# Mutating a minibinder against a DUF4365 protein

The starting design is a 64-residue minibinder with two helices and a pair of strands between them. Its target is a DUF4365 domain-containing protein from Bacteroidota.

Target sequence: MKVISKRNTSLPIILLMTIEQIKEKLSNAFVSVIANYKGYKLQKPDDTGGVDFSVTFDHIQNRNGKQRHIQSGKYIELQLKATERHRIAFGENNLKFDLEVKTYNDLISRFNDGNAPLVLMLAILPDEQEEWAQIGENNLNLNQIVYYFYPNEHMQESQNQSTIRVEIPYANKIGIDFFQELFAQHYA

Starting design: SEIEEAIEYYRVALRQIEEMIRELENDPDPDARIQIGDTLYSLEDLRAYARSARRTIRRLEAMQ

Structure prediction before any mutation:
């Protein structure tokens, strides 16, 4: 890969983050909204490859007539991917997305051997960048649709060299109650 | 005017971006990048910023 360096002295240049960096940050914002709005805590682990966030909550405990919050000890871990709509093959009952094989195998390995679930969140943005974030009269629109992928017992690690096509049911669309449902499913 | 000054700001920026686009388009390496500070910009990144600047200019011109 050839790199052509430019001096950072031209004041009228409006070049900030790259497209990929912007997509990543917007998907992070979506997760923060869905989790924090319902009272879940997000933590960003240091130096942990393949995990973008850890999600947890606190218990309310009564001690000596006082209430206090203590950590539940229950965690769900997230890996986030952001992509544009044209990269997705939409079928009748599911969407199809080409996922890096390393990422896929990490999800399978964590499903089989991990204590805390690892869930992939796939954020799908419009192809037109100007549509990604908009201020309406009474709201902020983050125009993305997010689906989750979580393995089942029939899925196995792949021997592919680069990517594997995963299928995600439309029922896996993430709504406002996602973390409530996910914690109930895994820790009820 | 404030609108005319904003238009000129974006026109200068657009010209700079277009020069960098031409440099990458003429490079035999299809994966060549422009580095500004610690950031590596692809041809796709630069084209996106150029489109954004053109759109902004059109909006400002429509306000005159």

The binder's first strand pairs with the target's N-terminal strand through backbone hydrogen bonds from Arg33 and Gln35. Nearby, binder Glu23 and Asp27 form salt bridges with target Lys6 and Lys2. The first helix lies against the target's hydrophobic Pro12, Ile14 and Leu15, while the second runs past target Leu15 and Ile19 toward Glu130.

Every structure here is computed, and each change in binding reflects how a prediction model rates the interface, with nothing measured. Mutations are all in the binder, and each design is built from and compared with the best so far, called the working design.

## Tyr9Glu/Glu23Met/Ile34Leu

What happens with Tyr9Glu/Glu23Met/Ile34Leu? Predicted affinity is lower, and the starting design stays. Tyr9 rests on target Pro12 and Ile14, Glu23 pairs with target Lys6, and Ile34 touches target Ile4 and Lys6. The variant cannot be placed reliably. A charge beside hydrophobic residues and a lost salt bridge are both plausible costs, but neither is isolated.

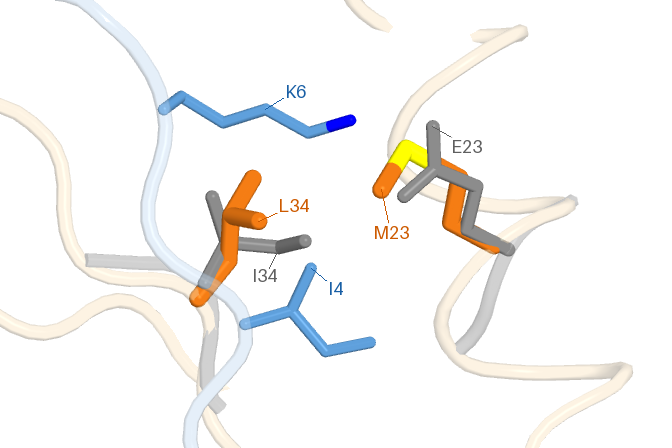
Ile34Leu and Glu23Met, laid onto the earlier pose near target Ile4 and Lys6, with old side chains gray, new ones orange and target residues blue. These views use one predicted model apiece and draw its polar contacts as dashes; a bond that most other predictions lack is treated as absent in the text.

## Thr39Val/Ser52Asn

How does Thr39Val/Ser52Asn fare? The pair is predicted to be harmful and is dropped. Thr39 only grazes target Leu16, Thr18 and Gln21, and Ser52 has no lasting partner. Such sparse contacts do not explain why the variant's position becomes uncertain.

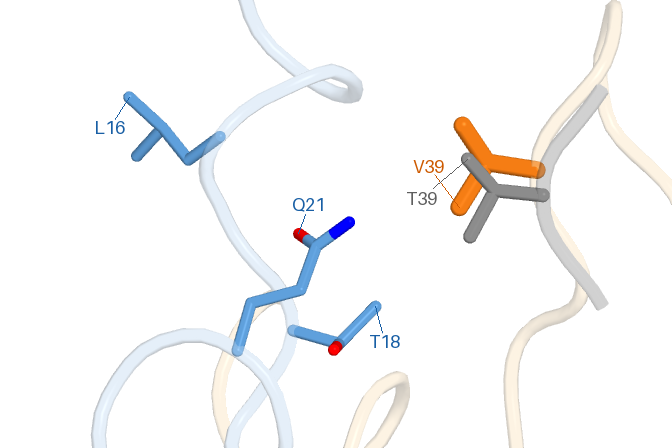
Thr39Val beside target Leu16, Thr18 and Gln21.

## Arg15Ala/Gln16Gly

What does Arg15Ala/Gln16Gly do? Predicted affinity is higher, and this becomes the working design. Position 15 makes no stable contact before or after, and position 16 only brushes target Pro12, yet the binder shifts. Its Tyr9, Tyr10 and Ala13 leave target Ile14. Tyr9 and Val12 now meet target Leu11, and Ala13 meets target Leu15. Shorter side chains may let the helix settle differently on this hydrophobic surface.

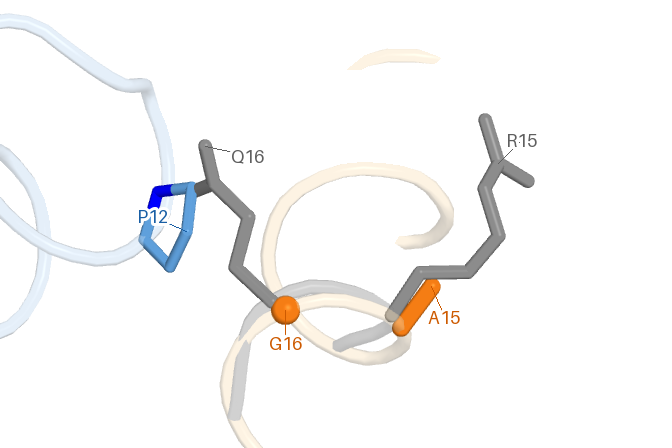
Gln16Gly and Arg15Ala near target Pro12, with the old binder laid onto the new pose.

## Tyr9Thr/Tyr10Val

What comes of Tyr9Thr/Tyr10Val? Predicted affinity is far lower, so both tyrosines stay. Tyr9 lies against target Leu11, and Tyr10 lightly touches target Leu15. The variant has no dependable placement. Short, β-branched side chains probably cover the leucines less well, and they also tend to destabilize helices.

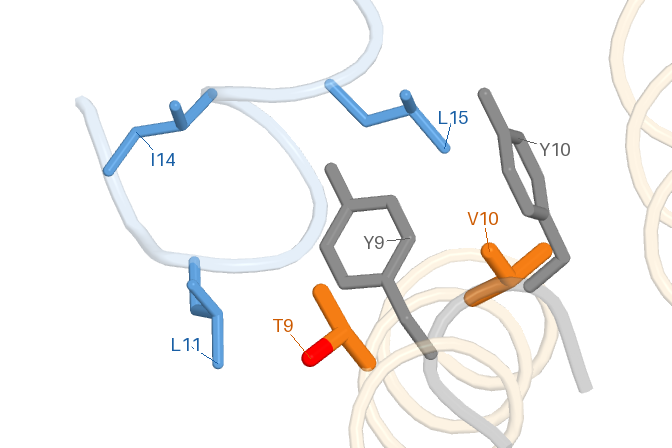
Tyr9Thr and Tyr10Val beside target Leu11, Ile14 and Leu15.

## Tyr9Phe/Arg58Ala

How does Tyr9Phe/Arg58Ala compare? It is predicted to be helpful, and both mutations carry forward. Phe9 keeps the contact with target Leu11 and adds Leu15, although binder Thr39 loses its packing against target Glu20. A ring without a hydroxyl plausibly suits the leucines. Position 58 has no regular partner in either form, but its share of the gain is unknown.

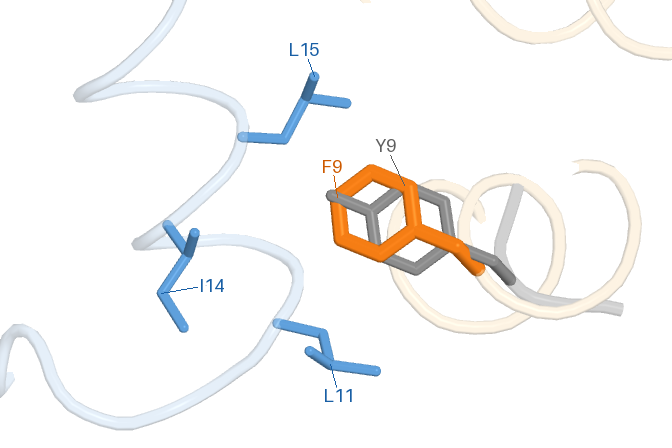
Tyr9Phe beside target Leu11, Ile14 and Leu15.

## Tyr49Ile

What is the effect of Tyr49Ile? Predicted affinity is lower, and Tyr49 stays. The tyrosine touches target Leu16, Ile19, Glu84 and Gln129 and hydrogen-bonds to Lys23 and Glu84. Isoleucine retains only Leu16. Binder Arg51 and Ser52 also lose their links to target Glu128, Gln129 and Glu130, so the cost may come from loosening this wider stretch of helix.

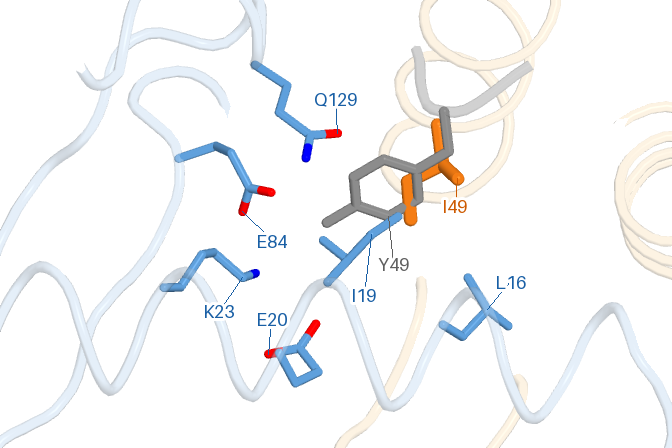
Tyr49Ile among target Leu16, Ile19, Glu20, Lys23, Glu84 and Gln129.

## Ala48Ile

And Ala48Ile? This mutation is predicted to be helpful and joins the working design. Ala48 has no consistent contact, whereas isoleucine reaches target His86 and Asp127. Even polar residues offer ring faces and carbon atoms to pack against, and the larger side chain seems to fill a gap beside them.

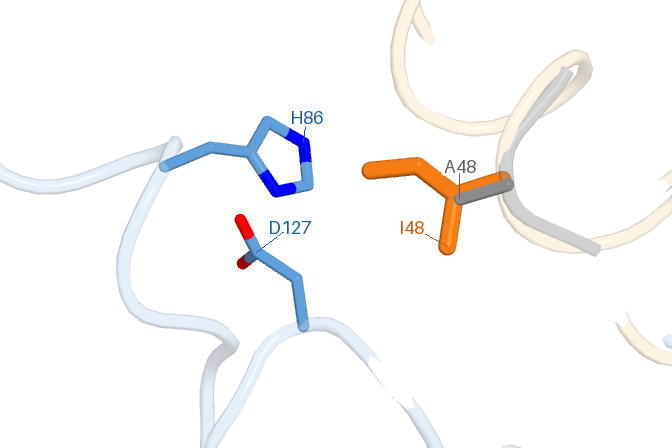
Ala48Ile beside target His86 and Asp127.

## Val12Ala/Arg51Trp

What does Val12Ala/Arg51Trp bring? Predicted affinity is much lower, and the pair is set aside. Val12 touches target Leu11, and Arg51 forms a salt bridge with target Glu128. The variant finds no convincing position. Alanine offers less hydrophobic surface and tryptophan has no positive charge, so either could be responsible.

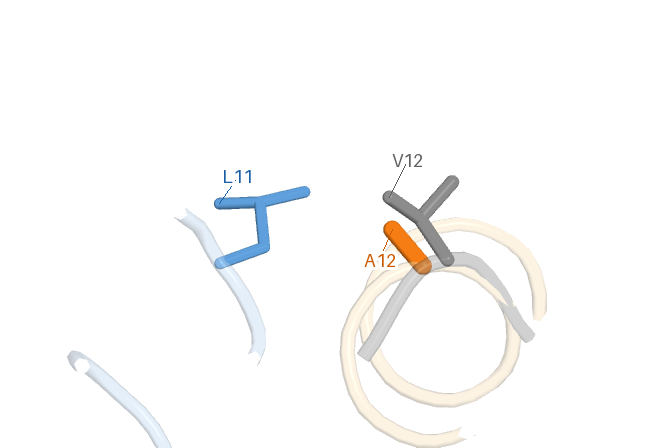
Val12Ala near target Leu11, with the variant laid onto the earlier pose.

## Tyr10His/Asp31Tyr/Ile48Glu

How does Tyr10His/Asp31Tyr/Ile48Glu turn out? It is predicted to be very harmful and is discarded. In the working design, Tyr10 lies on target Leu15, Asp31 skims target Met1 and Lys2, and Ile48 meets target His86 and Asp127. The new arrangement is uncertain. Glutamate could repel Asp127, and histidine is a more polar partner for leucine, but the effects cannot be separated.

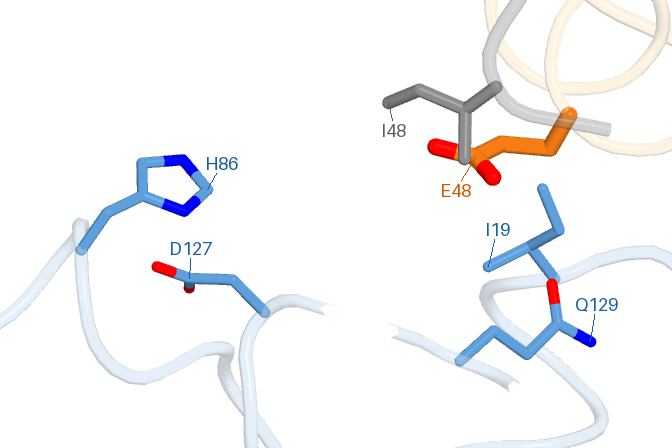
Ile48Glu among target Ile19, His86, Asp127 and Gln129.

## Asp29Gly/Glu44Lys

What about Asp29Gly/Glu44Lys? Predicted affinity is about the same, and the working design stands. Glycine gives up Asp29's packing and hydrogen bond to the backbone of target Lys2, while position 44 touches target His86 with either charge. Binder Met20 and Asp31 gain contacts with target Leu16 and Met1, respectively, which may offset the loss.

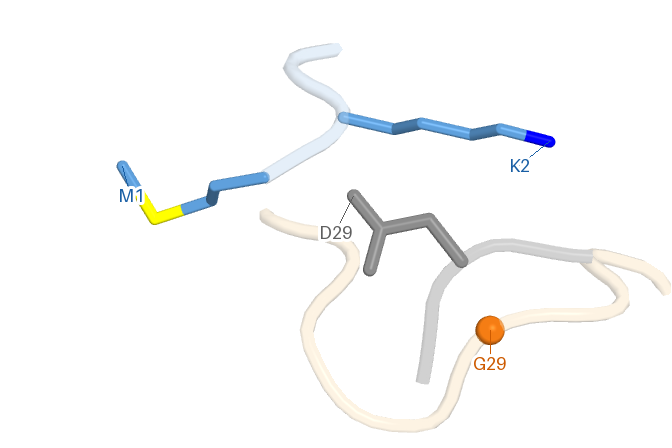
Asp29Gly beside target Met1 and Lys2.

## Tyr49Gln/Ser52Asn

Where does Tyr49Gln/Ser52Asn lead? Predicted affinity is far lower, and neither mutation is kept. Tyr49 spans target Leu16, Ile19 and Glu84, with hydrogen bonds to Lys23 and Glu84, and Ser52 touches target Gln129. No reliable pose emerges for the variant. A flexible, polar glutamine may be a poor substitute beside Leu16, though it is not tested alone.

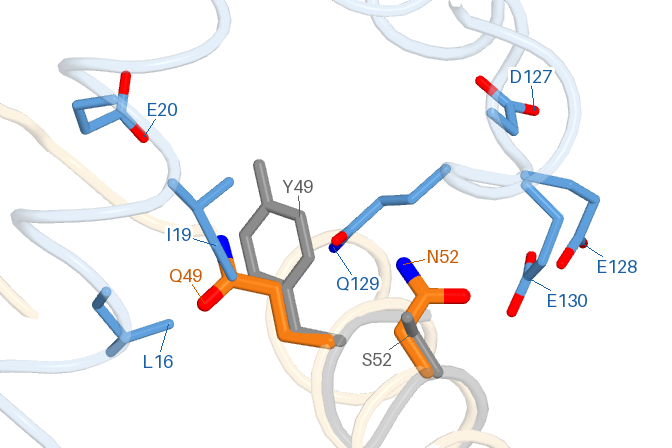
Tyr49Gln and Ser52Asn, laid onto the earlier pose near target Leu16, Ile19, Glu20 and Asp127 through Glu130.

## Leu46Tyr

What happens with Leu46Tyr? It is predicted to be strongly harmful, so leucine stays. Leu46 makes only glancing contact with target Leu16, and the variant cannot be positioned with confidence. That contact alone does not explain the drop. The bulkier ring may crowd the interface or the binder's own core.

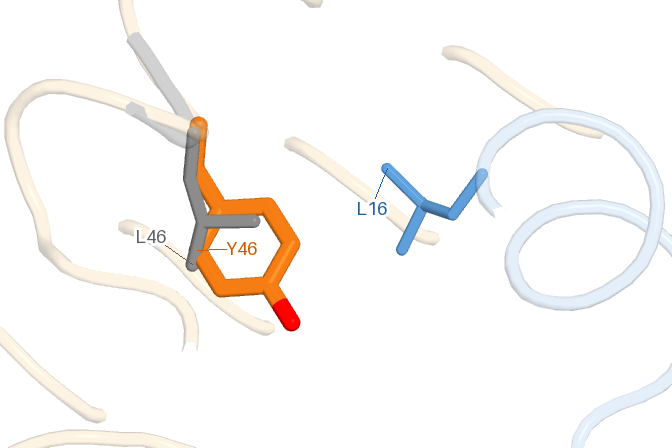
Leu46Tyr beside target Leu16.

## Asp27Glu/Gly37Ala

How does Asp27Glu/Gly37Ala do? The pair is predicted to be harmless, but brings no clear gain and is not kept. Glu27 still touches target Lys2 and reaches Ile4, but lacks Asp27's salt bridge. Binder Ala32 also meets target Lys2, while position 37 has no settled contact either way. Added packing may balance the lost charge pairing.

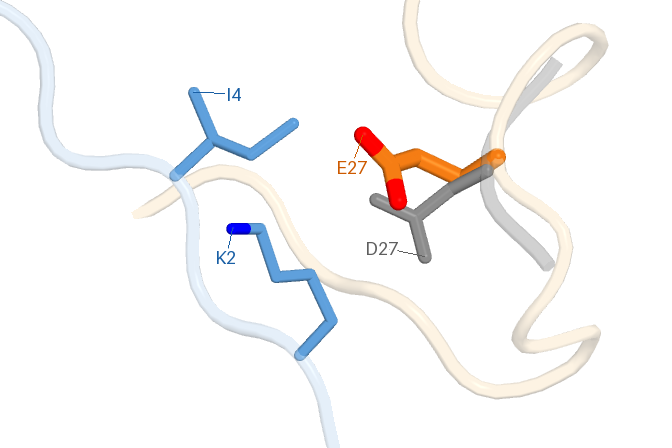
Asp27Glu beside target Lys2 and Ile4.

## Thr39Val/Tyr49Thr/Ser52Asn

What comes of Thr39Val/Tyr49Thr/Ser52Asn? Predicted affinity is higher, and all three enter the working design. Val39 rests on target Glu20, which threonine only grazed. Thr49 keeps just target Leu16 from the tyrosine's partners. Asn52 retains serine's contact with target Gln129 and adds hydrogen bonds to the backbone of Asp127 and Gln129. Elsewhere, binder Leu46 closes on target Leu16, while binder Ile34 loses target Ile4 and binder Gln35 loses its hydrogen bond to target Ser5.

Thr39Val/Ser52Asn was predicted to be harmful in the starting design, as was Ser52Asn alongside Gln49, so context appears to matter. A small residue at 49 may let Asn52 reach the target's loop, but no single mutation can take the credit.

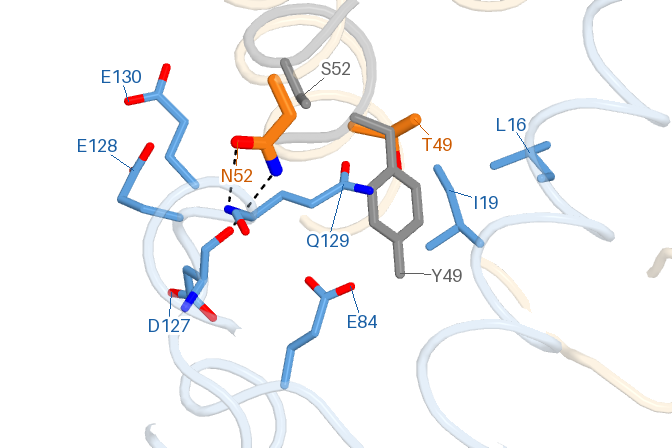
Tyr49Thr and Ser52Asn near target Leu16, Ile19, Glu84 and Asp127 through Glu130.

## Ala13Gly/Arg51Leu

What does Ala13Gly/Arg51Leu do? Predicted affinity is much lower, and the working design is unchanged. Ala13 sits against target Leu11 and Leu15, and Arg51 pairs with target Glu128. The variant's placement is unresolved. Glycine removes a methyl group and tends to loosen helices, while leucine cannot form the salt bridge. Both designs that replace Arg51 fare badly, though each carries another mutation.

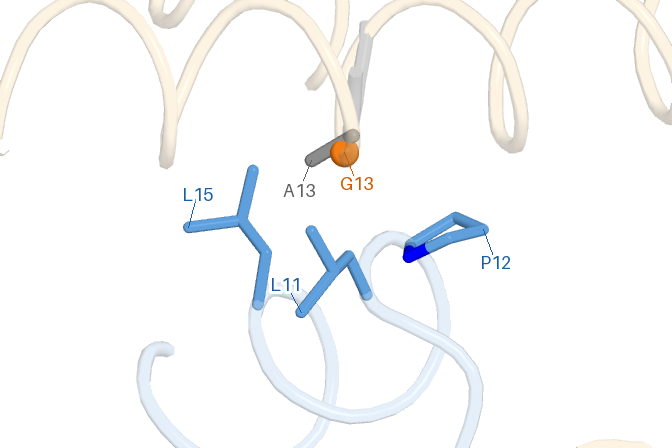
Ala13Gly near target Leu11, Pro12 and Leu15, with the variant laid onto the earlier pose.

## Val39His

How does Val39His compare? It is predicted to be helpful and is carried forward. Histidine keeps valine's contact with target Glu20 and extends to Met17, which binder Tyr41 now touches too. A polar ring seems well suited to lying between an acidic residue and a hydrophobic one.

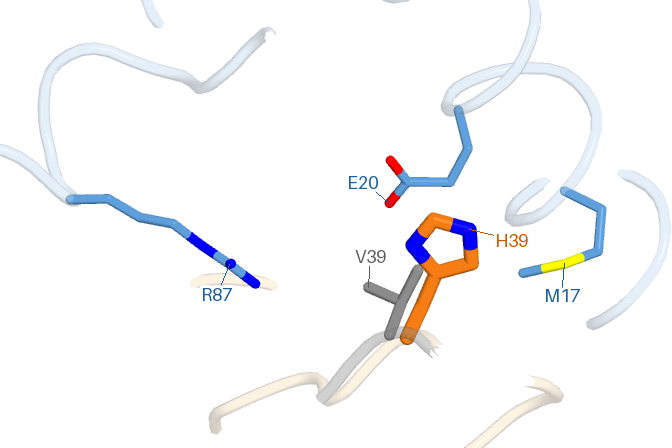
Val39His beside target Met17, Glu20 and Arg87.

## Glu23Trp/Leu40His/Glu44Asn

What is the effect of Glu23Trp/Leu40His/Glu44Asn? Predicted affinity is essentially unchanged, and the mutations are not kept. Trp23 loses glutamate's contact with target Ile4 and its salt bridge to Lys6. His40 gives up target Val3 but keeps the backbone hydrogen bond to Arg87, and Asn44 has a fainter contact with target His86. Binder Asp29 and Gln35 also lose hydrogen bonds to the backbone of target Lys2 and Lys6. The contacts do not explain why these losses are tolerated.

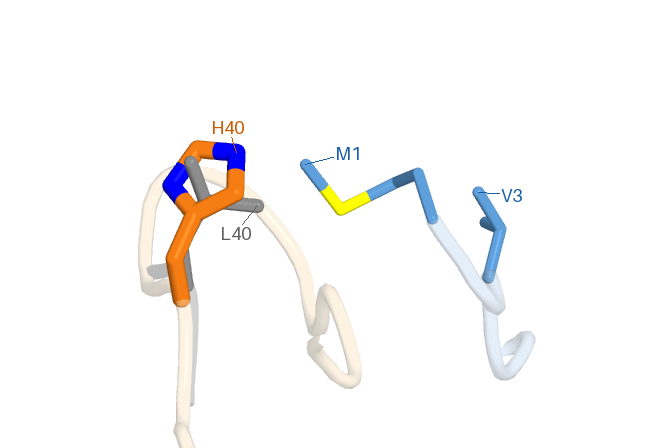
Leu40His beside target Met1 and Val3.

## The best design and what the target favors

The best design carries Tyr9Phe/Arg15Ala/Gln16Gly/Thr39His/Ala48Ile/Tyr49Thr/Ser52Asn/Arg58Ala. Its predicted affinity is far higher than the starting design's, and its interface is modelled with confidence.

Final design: SEIEEAIEFYRVALAGIEEMIRELENDPDPDARIQIGDHLYSLEDLRITARNARRTIARLEAMQ

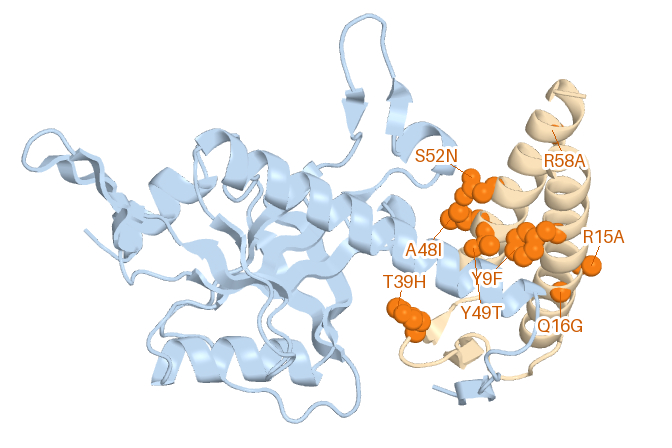
The final complex, with the target pale blue, the binder pale orange and side chains that differ from the start as orange spheres.

The predictions favor hydrophobic cover for target Leu11 through Leu16, supplied by binder Phe9, Tyr10, Val12, Ala13, Ile17 and Leu46. Small residues at binder positions 15 and 16 accompany this arrangement. Binder Arg33 and Gln35 maintain the strand pairing throughout the working designs, while nearby charge contacts from Glu23, Asp27 and Asp29 appear more dispensable.

The clearest single gains are binder His39, against target Met17 and Glu20, and Ile48, against target His86 and Asp127. Along the second helix, the favored design matches charges, pairing binder Asp45 with target Arg87 and binder Arg51 and Arg59 with target Glu128 and Glu130. Binder Asn52 bonds to the target's loop backbone and is favored in combination with Thr49.

The predictions argue against tyrosine at binder position 46 and against isoleucine alone in place of Tyr49. Less certainly, because these mutations come in groups, they discourage small or polar replacements on the first helix's hydrophobic face, an acid at 48 and loss of the positive charge at 51.